Student: One tryptophan stands out among the small, mostly nonpolar residues of this helical site. It belongs to prostaglandin E synthase 2 from asterids, and the binder is a nanobody.

Target sequence: MAMYFVSTKLKKKHNITDERAALYEAAETWVDALKGREFLGGAKPNLADLAVYGVLRPIRYLKSGRDMVERTRIGDWYADADA

Starting nanobody: QVQLQESGGGLVQAGGSLRLSCAASERISSNLILGWFRQGPGKEREFAAAIDWSDGNTYYADSVKGRFTISRDNDKNTVYLQMNSLKPDDTAVYYCAALLALLRHLAGLDPLYLYWGQGTQVTVSS

A model of the two together, with the target as the first chain:
Amino acid sequence: MAMYFVSTKLKKKHNITDERAALYEAAETWVDALKGREFLGGAKPNLADLAVYGVLRPIRYLKSGRDMVERTRIGDWYADADA
Amino acid sequence: QVQLQESGGGLVQAGGSLRLSCAASERISSNLILGWFRQGPGKEREFAAAIDWSDGNTYYADSVKGRFTISRDNDKNTVYLQMNSLKPDDTAVYYCAALLALLRHLAGLDPLYLYWGQGTQVTVSS
Repeated sequence: MAMYFVSTKLKKKHNITDERAALYEAAETWVDALKGREFLGGAKPNLADLAVYGVLRPIRYLKSGRDMVERTRIGDWYADADA
Repeated sequence: QVQLQESGGGLVQAGGSLRLSCAASERISSNLILGWFRQGPGKEREFAAAIDWSDGNTYYADSVKGRFTISRDNDKNTVYLQMNSLKPDDTAVYYCAALLALLRHLAGLDPLYLYWGQGTQVTVSS
């Protein structure tokens, strides 16, 4: 009984860690695709910029969103897209 | 940066089959969806199929459902498009492309895809 509870908690903890790692990896992949441009569309956002920001905007004030900005290179783009 | 290279295109008679491959230059992240688009003569590029690299879920355009099957080989960093019951209207350059999985609900929209292959020509004769 106790062994099942411990195993279940470890699996839940790893799933939460996996979700954060996936978020940070997606943020880094996105920044790599920018190739140094302010937006994927260059000086102005294109449809892809709007779509990615639309998915990421809801978390900007959450701990996960603040951690994403702190731990990845997405912060400049994220701030610019918010403007 | 991921580079995508398509292969397997060619000339085939109507009713025939071809299998396209798309090899990635480096490990494909579980945060990506790999898709196939095609552009026929005088037509706009259109979505054909996509696969979520993380869970294997697949998506198909209505025009290819039941005839095309997308699949993956994680060990080879390769996506396949099995095309059966080919029709002359399937004649197109087929492009492999990559999308962030966070946009999976929009997998049919080619402007959202980050990386594109060079394309492989498929010609279906009558």

How does the design sit there?

Tutor: All structures and binding effects here come from computation, not from experiment. With each chain numbered sequentially, the binder's CDR3 lays leucines against that tryptophan, Trp30, and nearby hydrophobic residues, while CDR1 hydrogen-bonds to the target's Glu25 and Thr29. Each round is compared with the reference, the best design so far.

Student: What happens with S29E in CDR1 and L102D in CDR3?

Tutor: The pair ranks far lower, with no reliable binding arrangement. The binder's Ser29 donates a hydrogen bond to the target's Glu25, which a glutamate would probably repel. Leu102 rests on the target's Val52 and Val55, poor surroundings for a charge. Either substitution could be responsible.

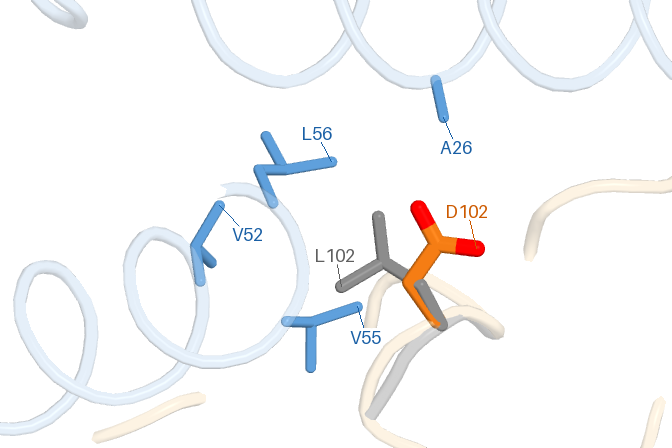
L102D, overlaid on the earlier pose near Val52 and Val55, with the old side chain gray, the new one orange and target residues blue. The close-ups each come from a single predicted structure, whose polar contacts are dashed; the description keeps to bonds found in a majority of the models.

Student: And R27H, in CDR1?

Tutor: Predicted binding is essentially unchanged. Neither arginine nor histidine keeps a steady contact with the target, so the starting design remains the reference.

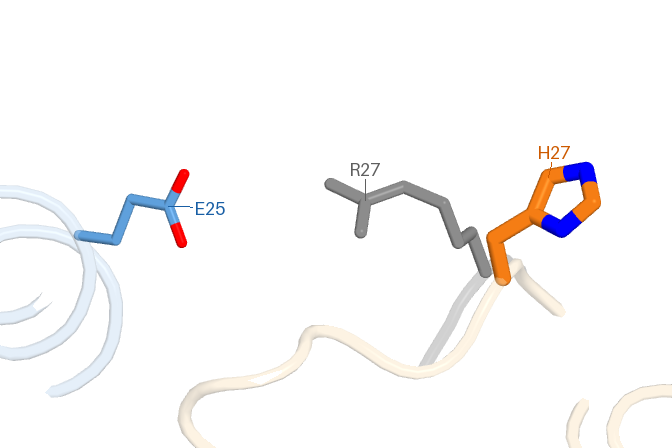
R27H with the target's Glu25.

Student: How about R27K with L100D, L106E and L112G in CDR3?

Tutor: The model finds this variant far less likely to bind and cannot place it reliably. In the reference, Leu100 covers the target's Thr29 and Trp30, Leu112 covers its Leu47, Ala48 and Ala51, and Leu106 grazes Ala51. Trading these leucines for acids and glycine plausibly strips away hydrophobic contact.

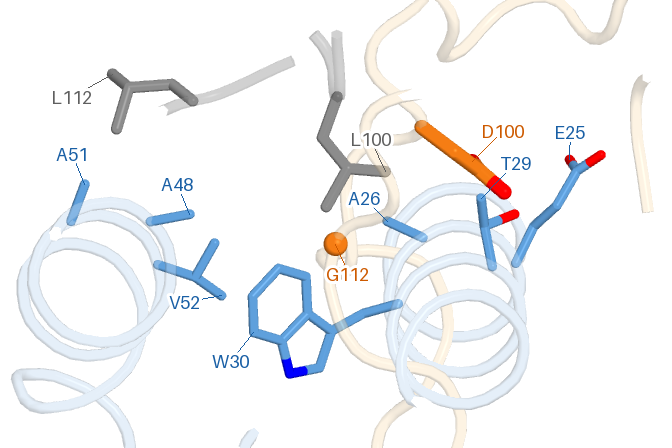
L112G and L100D on the earlier pose, near the target's Trp30, Ala48 and Ala51.

Student: What do L114F and Y115K do, late in CDR3?

Tutor: They are predicted to destabilize the complex. Leu114 lies against the target's Trp30 and Ala33, whereas phenylalanine meets Thr29 and Ala33 and misses the tryptophan. Tyr115 also touches Ala33, but the lysine ends up near the target's Lys35, positive beside positive. Both changes may cost something.

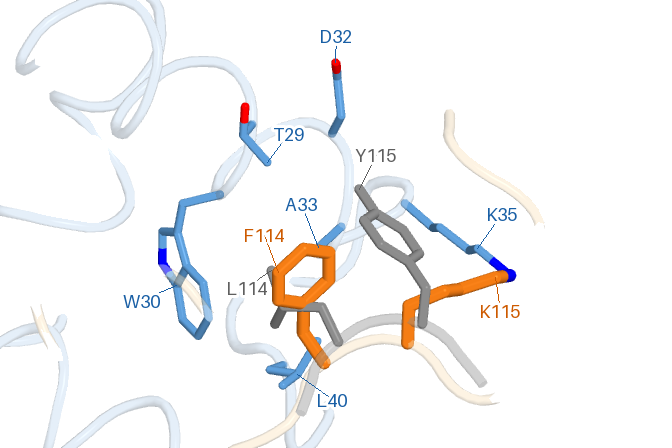
L114F and Y115K with the target's Thr29, Trp30, Ala33 and Lys35.

Student: And L114A alone?

Tutor: It is predicted to bind far more weakly, and its position becomes uncertain. Alanine is presumably too short to fill the space leucine occupies against the target's Trp30 and Ala33. This lone substitution shows how much the model relies on Leu114.

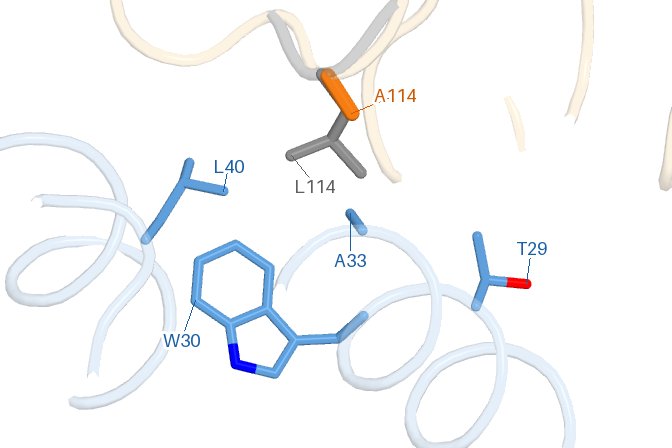
L114A on the earlier pose, beside the target's Trp30 and Ala33.

Student: What comes of S29N, N31K, L106V and L112V?

Tutor: Together they rank far lower, without a dependable pose. The binder's Asn31 in CDR1 hydrogen-bonds to the target's Thr29 and the backbone of Glu25, a geometry that a long lysine may not reproduce. Valine at 112 also has less reach toward the target's Leu47. The effects cannot be separated.

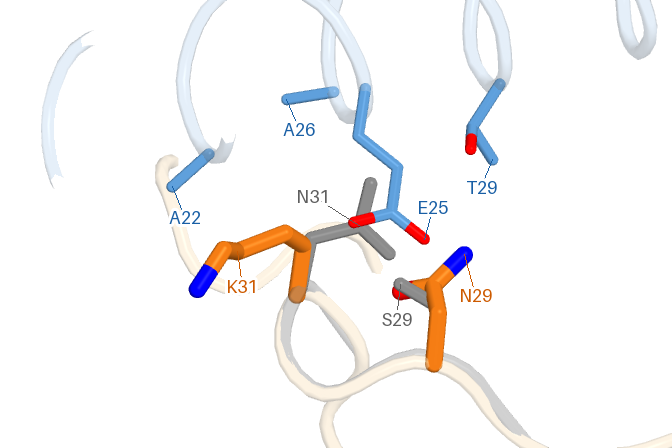
N31K and S29N on the earlier pose, near the target's Glu25 and Thr29.

Student: Then N31I, L32F, L112A and L114G?

Tutor: Binding is far less likely, by the model, and no clear arrangement emerges. Isoleucine cannot make Asn31's side-chain hydrogen bonds, and two interface leucines shrink drastically. The binder's Leu32 only brushes the target's Thr29, so the phenylalanine is hard to judge.

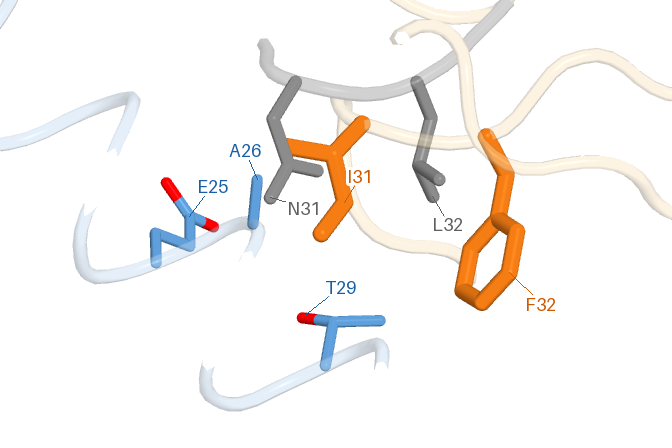
N31I and L32F with the target's Glu25, Ala26 and Thr29.

Student: What about N31H with Y115S?

Tutor: This pair is predicted to bind far more tightly and becomes the reference. His31 hydrogen-bonds to the target's Glu25 and Thr29, and its ring lies against both, as well as Ala22 and Ala26. It thus combines polar bonding with broader contact than asparagine offers. Ser115 gives up the tyrosine's contact with the target's Ala33. Histidine is the likelier source of the gain, though this round does not isolate it.

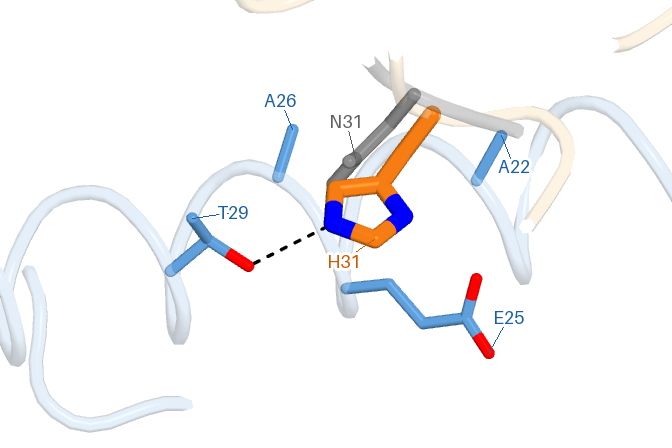
N31H with the target's Ala22, Glu25, Ala26 and Thr29.

Student: How do R27Y, S29G, L106S and A107L fare?

Tutor: They rank higher, and all are carried forward. In the outgoing reference, Arg27 forms a salt bridge with the target's Glu25, and Ser29 hydrogen-bonds to it. Both bonds disappear, with Gly29 just skimming Glu25. Ser106 loses a faint touch on the target's Ala51, and position 107 has no steady contact before or after. The contacts do not explain the gain.

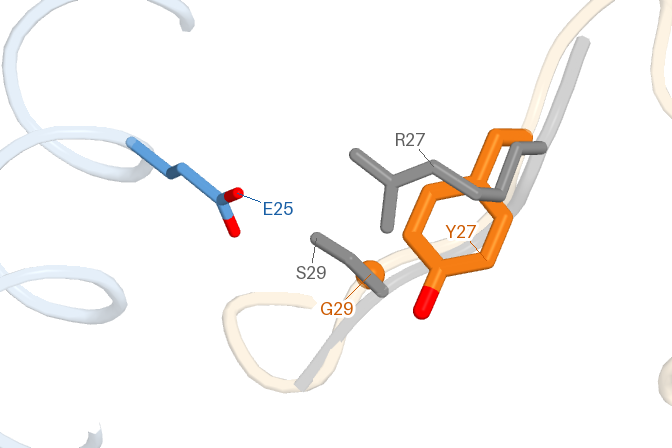
S29G and R27Y with the target's Glu25.

Student: And H31N with I33V, both in CDR1?

Tutor: The model predicts strong destabilization of the complex. Asparagine bonds to the target's Thr29 and the Glu25 backbone and touches Ala26, but no longer reaches Ala22. Elsewhere, the binder's Leu114 leaves the target's Trp30, while its Gln1 meets the target's Lys35. Neither Ile33 nor Val33 steadily touches the target, so suspicion falls on position 31.

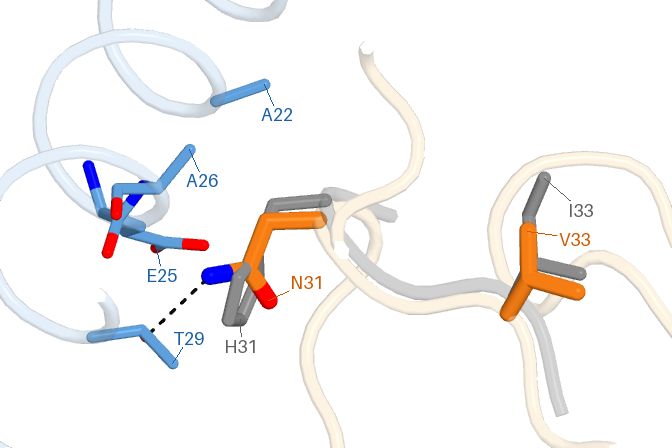
H31N and I33V with the target's Ala22, Glu25, Ala26 and Thr29.

Student: What follows from S30N, L103F, L112R and L114P?

Tutor: That variant ranks far lower and has no trustworthy placement. The binder's Ser30 is peripheral, but Leu103 fits against the target's Ala51 and Val52, where phenylalanine may be too bulky. Arginine at 112 brings charge to a nonpolar patch, and proline at 114 may bend the loop away from the target's Trp30. Any of these could contribute.

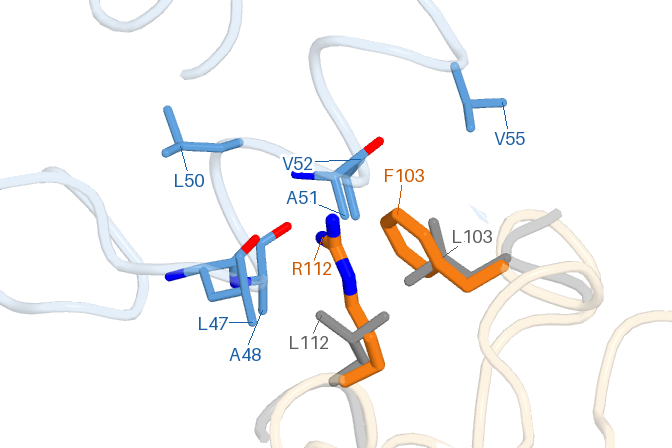
L103F and L112R on the earlier pose, near the target's Leu47, Ala51 and Val52.

Student: How does H31N do with L114D?

Tutor: Predicted binding is much weaker, and the pose is unresolved. The histidine ring is removed from the target's helix, while a carboxylate replaces the leucine against its Trp30 and Ala33. Burying that charge would probably be costly, since it must shed water without finding a positive partner.

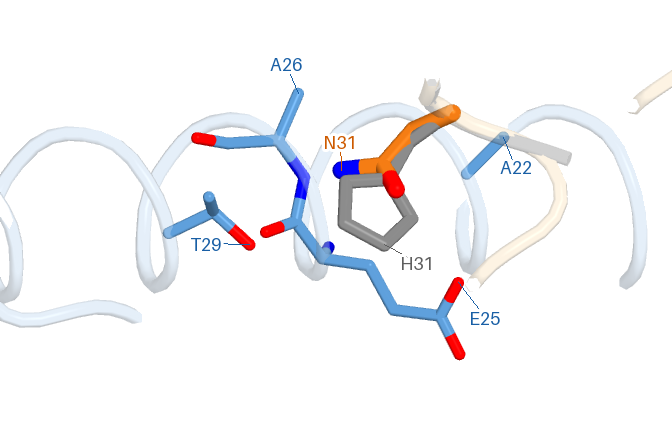
H31N on the earlier pose, near the target's Ala22, Glu25 and Thr29.

Student: What about L102Y?

Tutor: It is far less likely to bind, by the model, which settles on no firm arrangement. Leu102 contacts the target's Val55 in this reference. Tyrosine may be too large or too polar there. With the earlier aspartate, this suggests a spot suited to a medium-sized aliphatic side chain.

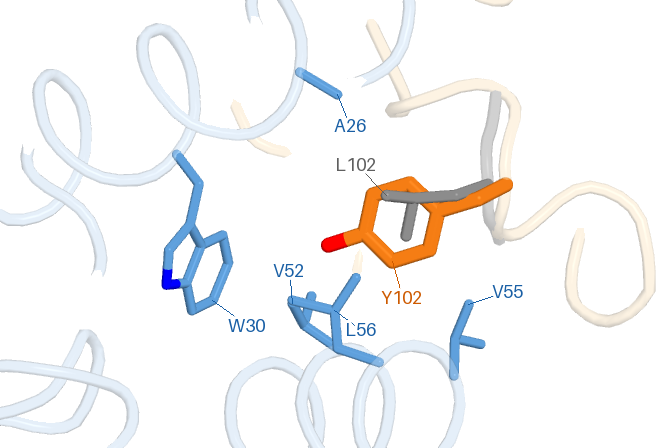
L102Y on the earlier pose, near the target's Trp30, Val52, Val55 and Leu56.

Student: And H31N with L114A?

Tutor: They rank far lower, leaving the binder's placement in doubt. Both side chains shrink, one beside the target's Ala22 and Ala26, the other beside its Trp30. L114A is already very damaging alone in the starting design, so this says little about position 31.

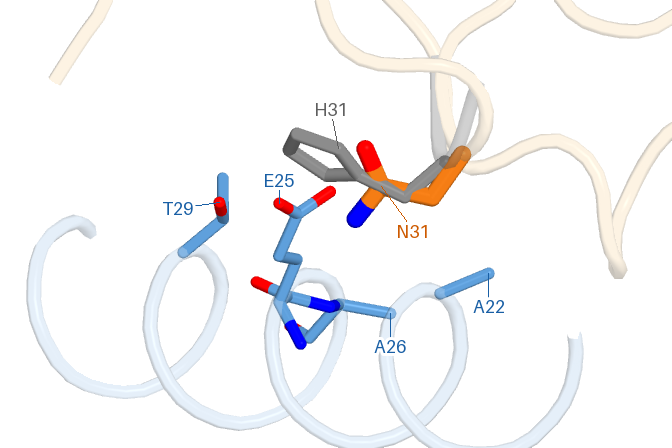
H31N on the earlier pose, beside the target's Ala22, Glu25, Ala26 and Thr29.

Student: What does H31N do by itself?

Tutor: It is predicted to destabilize the complex greatly. Asparagine keeps hydrogen bonds to the target's Thr29 and the Glu25 backbone but loses Ala22. Again the binder's Leu114 slips off the target's Trp30, and its Gln1 touches the target's Lys35. This isolates the histidine's value, and suggests that its ring also helps seat the binder so that CDR3 reaches the tryptophan.

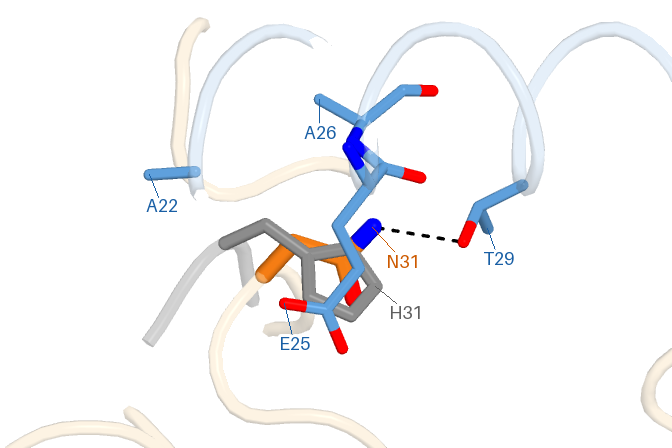
H31N with the target's Ala22, Glu25, Ala26 and Thr29.

Student: And L32R, in CDR1?

Tutor: It is predicted to stabilize the complex and becomes the reference. Leu32 has no steady target contact at this stage, and arginine only brushes the target's Thr29. However, the binder's framework residue Gln1 now hydrogen-bonds to the Thr29 backbone and rests on the target's Ala33, so the benefit may be indirect.

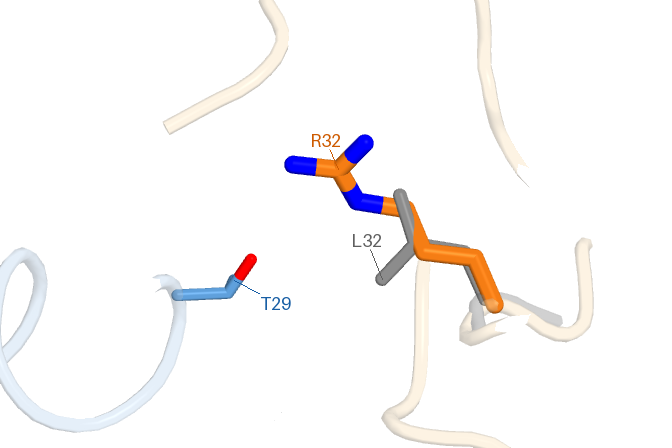
L32R with the target's Thr29.

Student: Which design is best overall?

Tutor: The one carrying R27Y, S29G, N31H, L32R, L106S, A107L and Y115S. It ranks far higher than the start, and the model is confident of its interface.

Final nanobody: QVQLQESGGGLVQAGGSLRLSCAASEYIGSHRILGWFRQGPGKEREFAAAIDWSDGNTYYADSVKGRFTISRDNDKNTVYLQMNSLKPDDTAVYYCAALLALLRHSLGLDPLYLSWGQGTQVTVSS

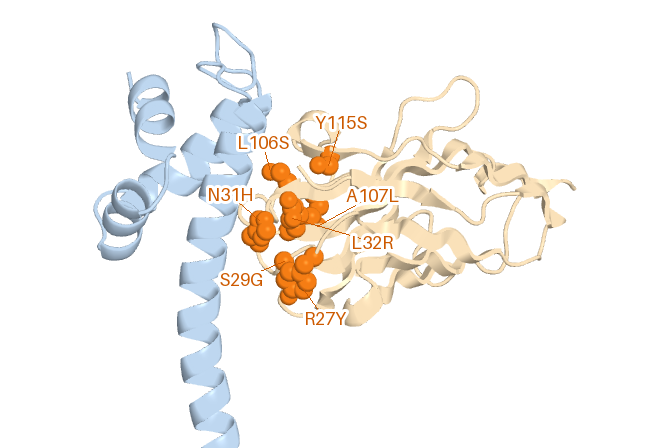
The final complex, with the target pale blue, the binder pale orange and side chains that differ from the start as orange spheres.

Student: So what does this target want from a binder?

Tutor: The predictions favor a broad aliphatic surface beside a polar anchor. The anchor is the binder's His31, whose ring covers the target's Ala22 and Ala26 while hydrogen-bonding to Glu25 and Thr29. Gln1 adds a backbone bond nearby, accompanying arginine at binder position 32.

In CDR3, they favor Leu114 against the target's Trp30 and Ala33, and Leu102 against its Val55, each supported by a lone substitution. Leu100 also meets Trp30, while Leu103, Pro111 and Leu112 cover the target's stretch from Leu47 to Val52. Evidence for those is less direct, since the leucines change only in combinations and the proline never changes.

Binder positions 27, 29, 106, 107 and 115 appear more tolerant. The predictions argue against asparagine at 31, alanine at 114 and tyrosine at 102. More tentatively, they discourage shrinking, enlarging or charging the leucines that carry the interface, and placing like charges beside the target's Glu25 or Lys35.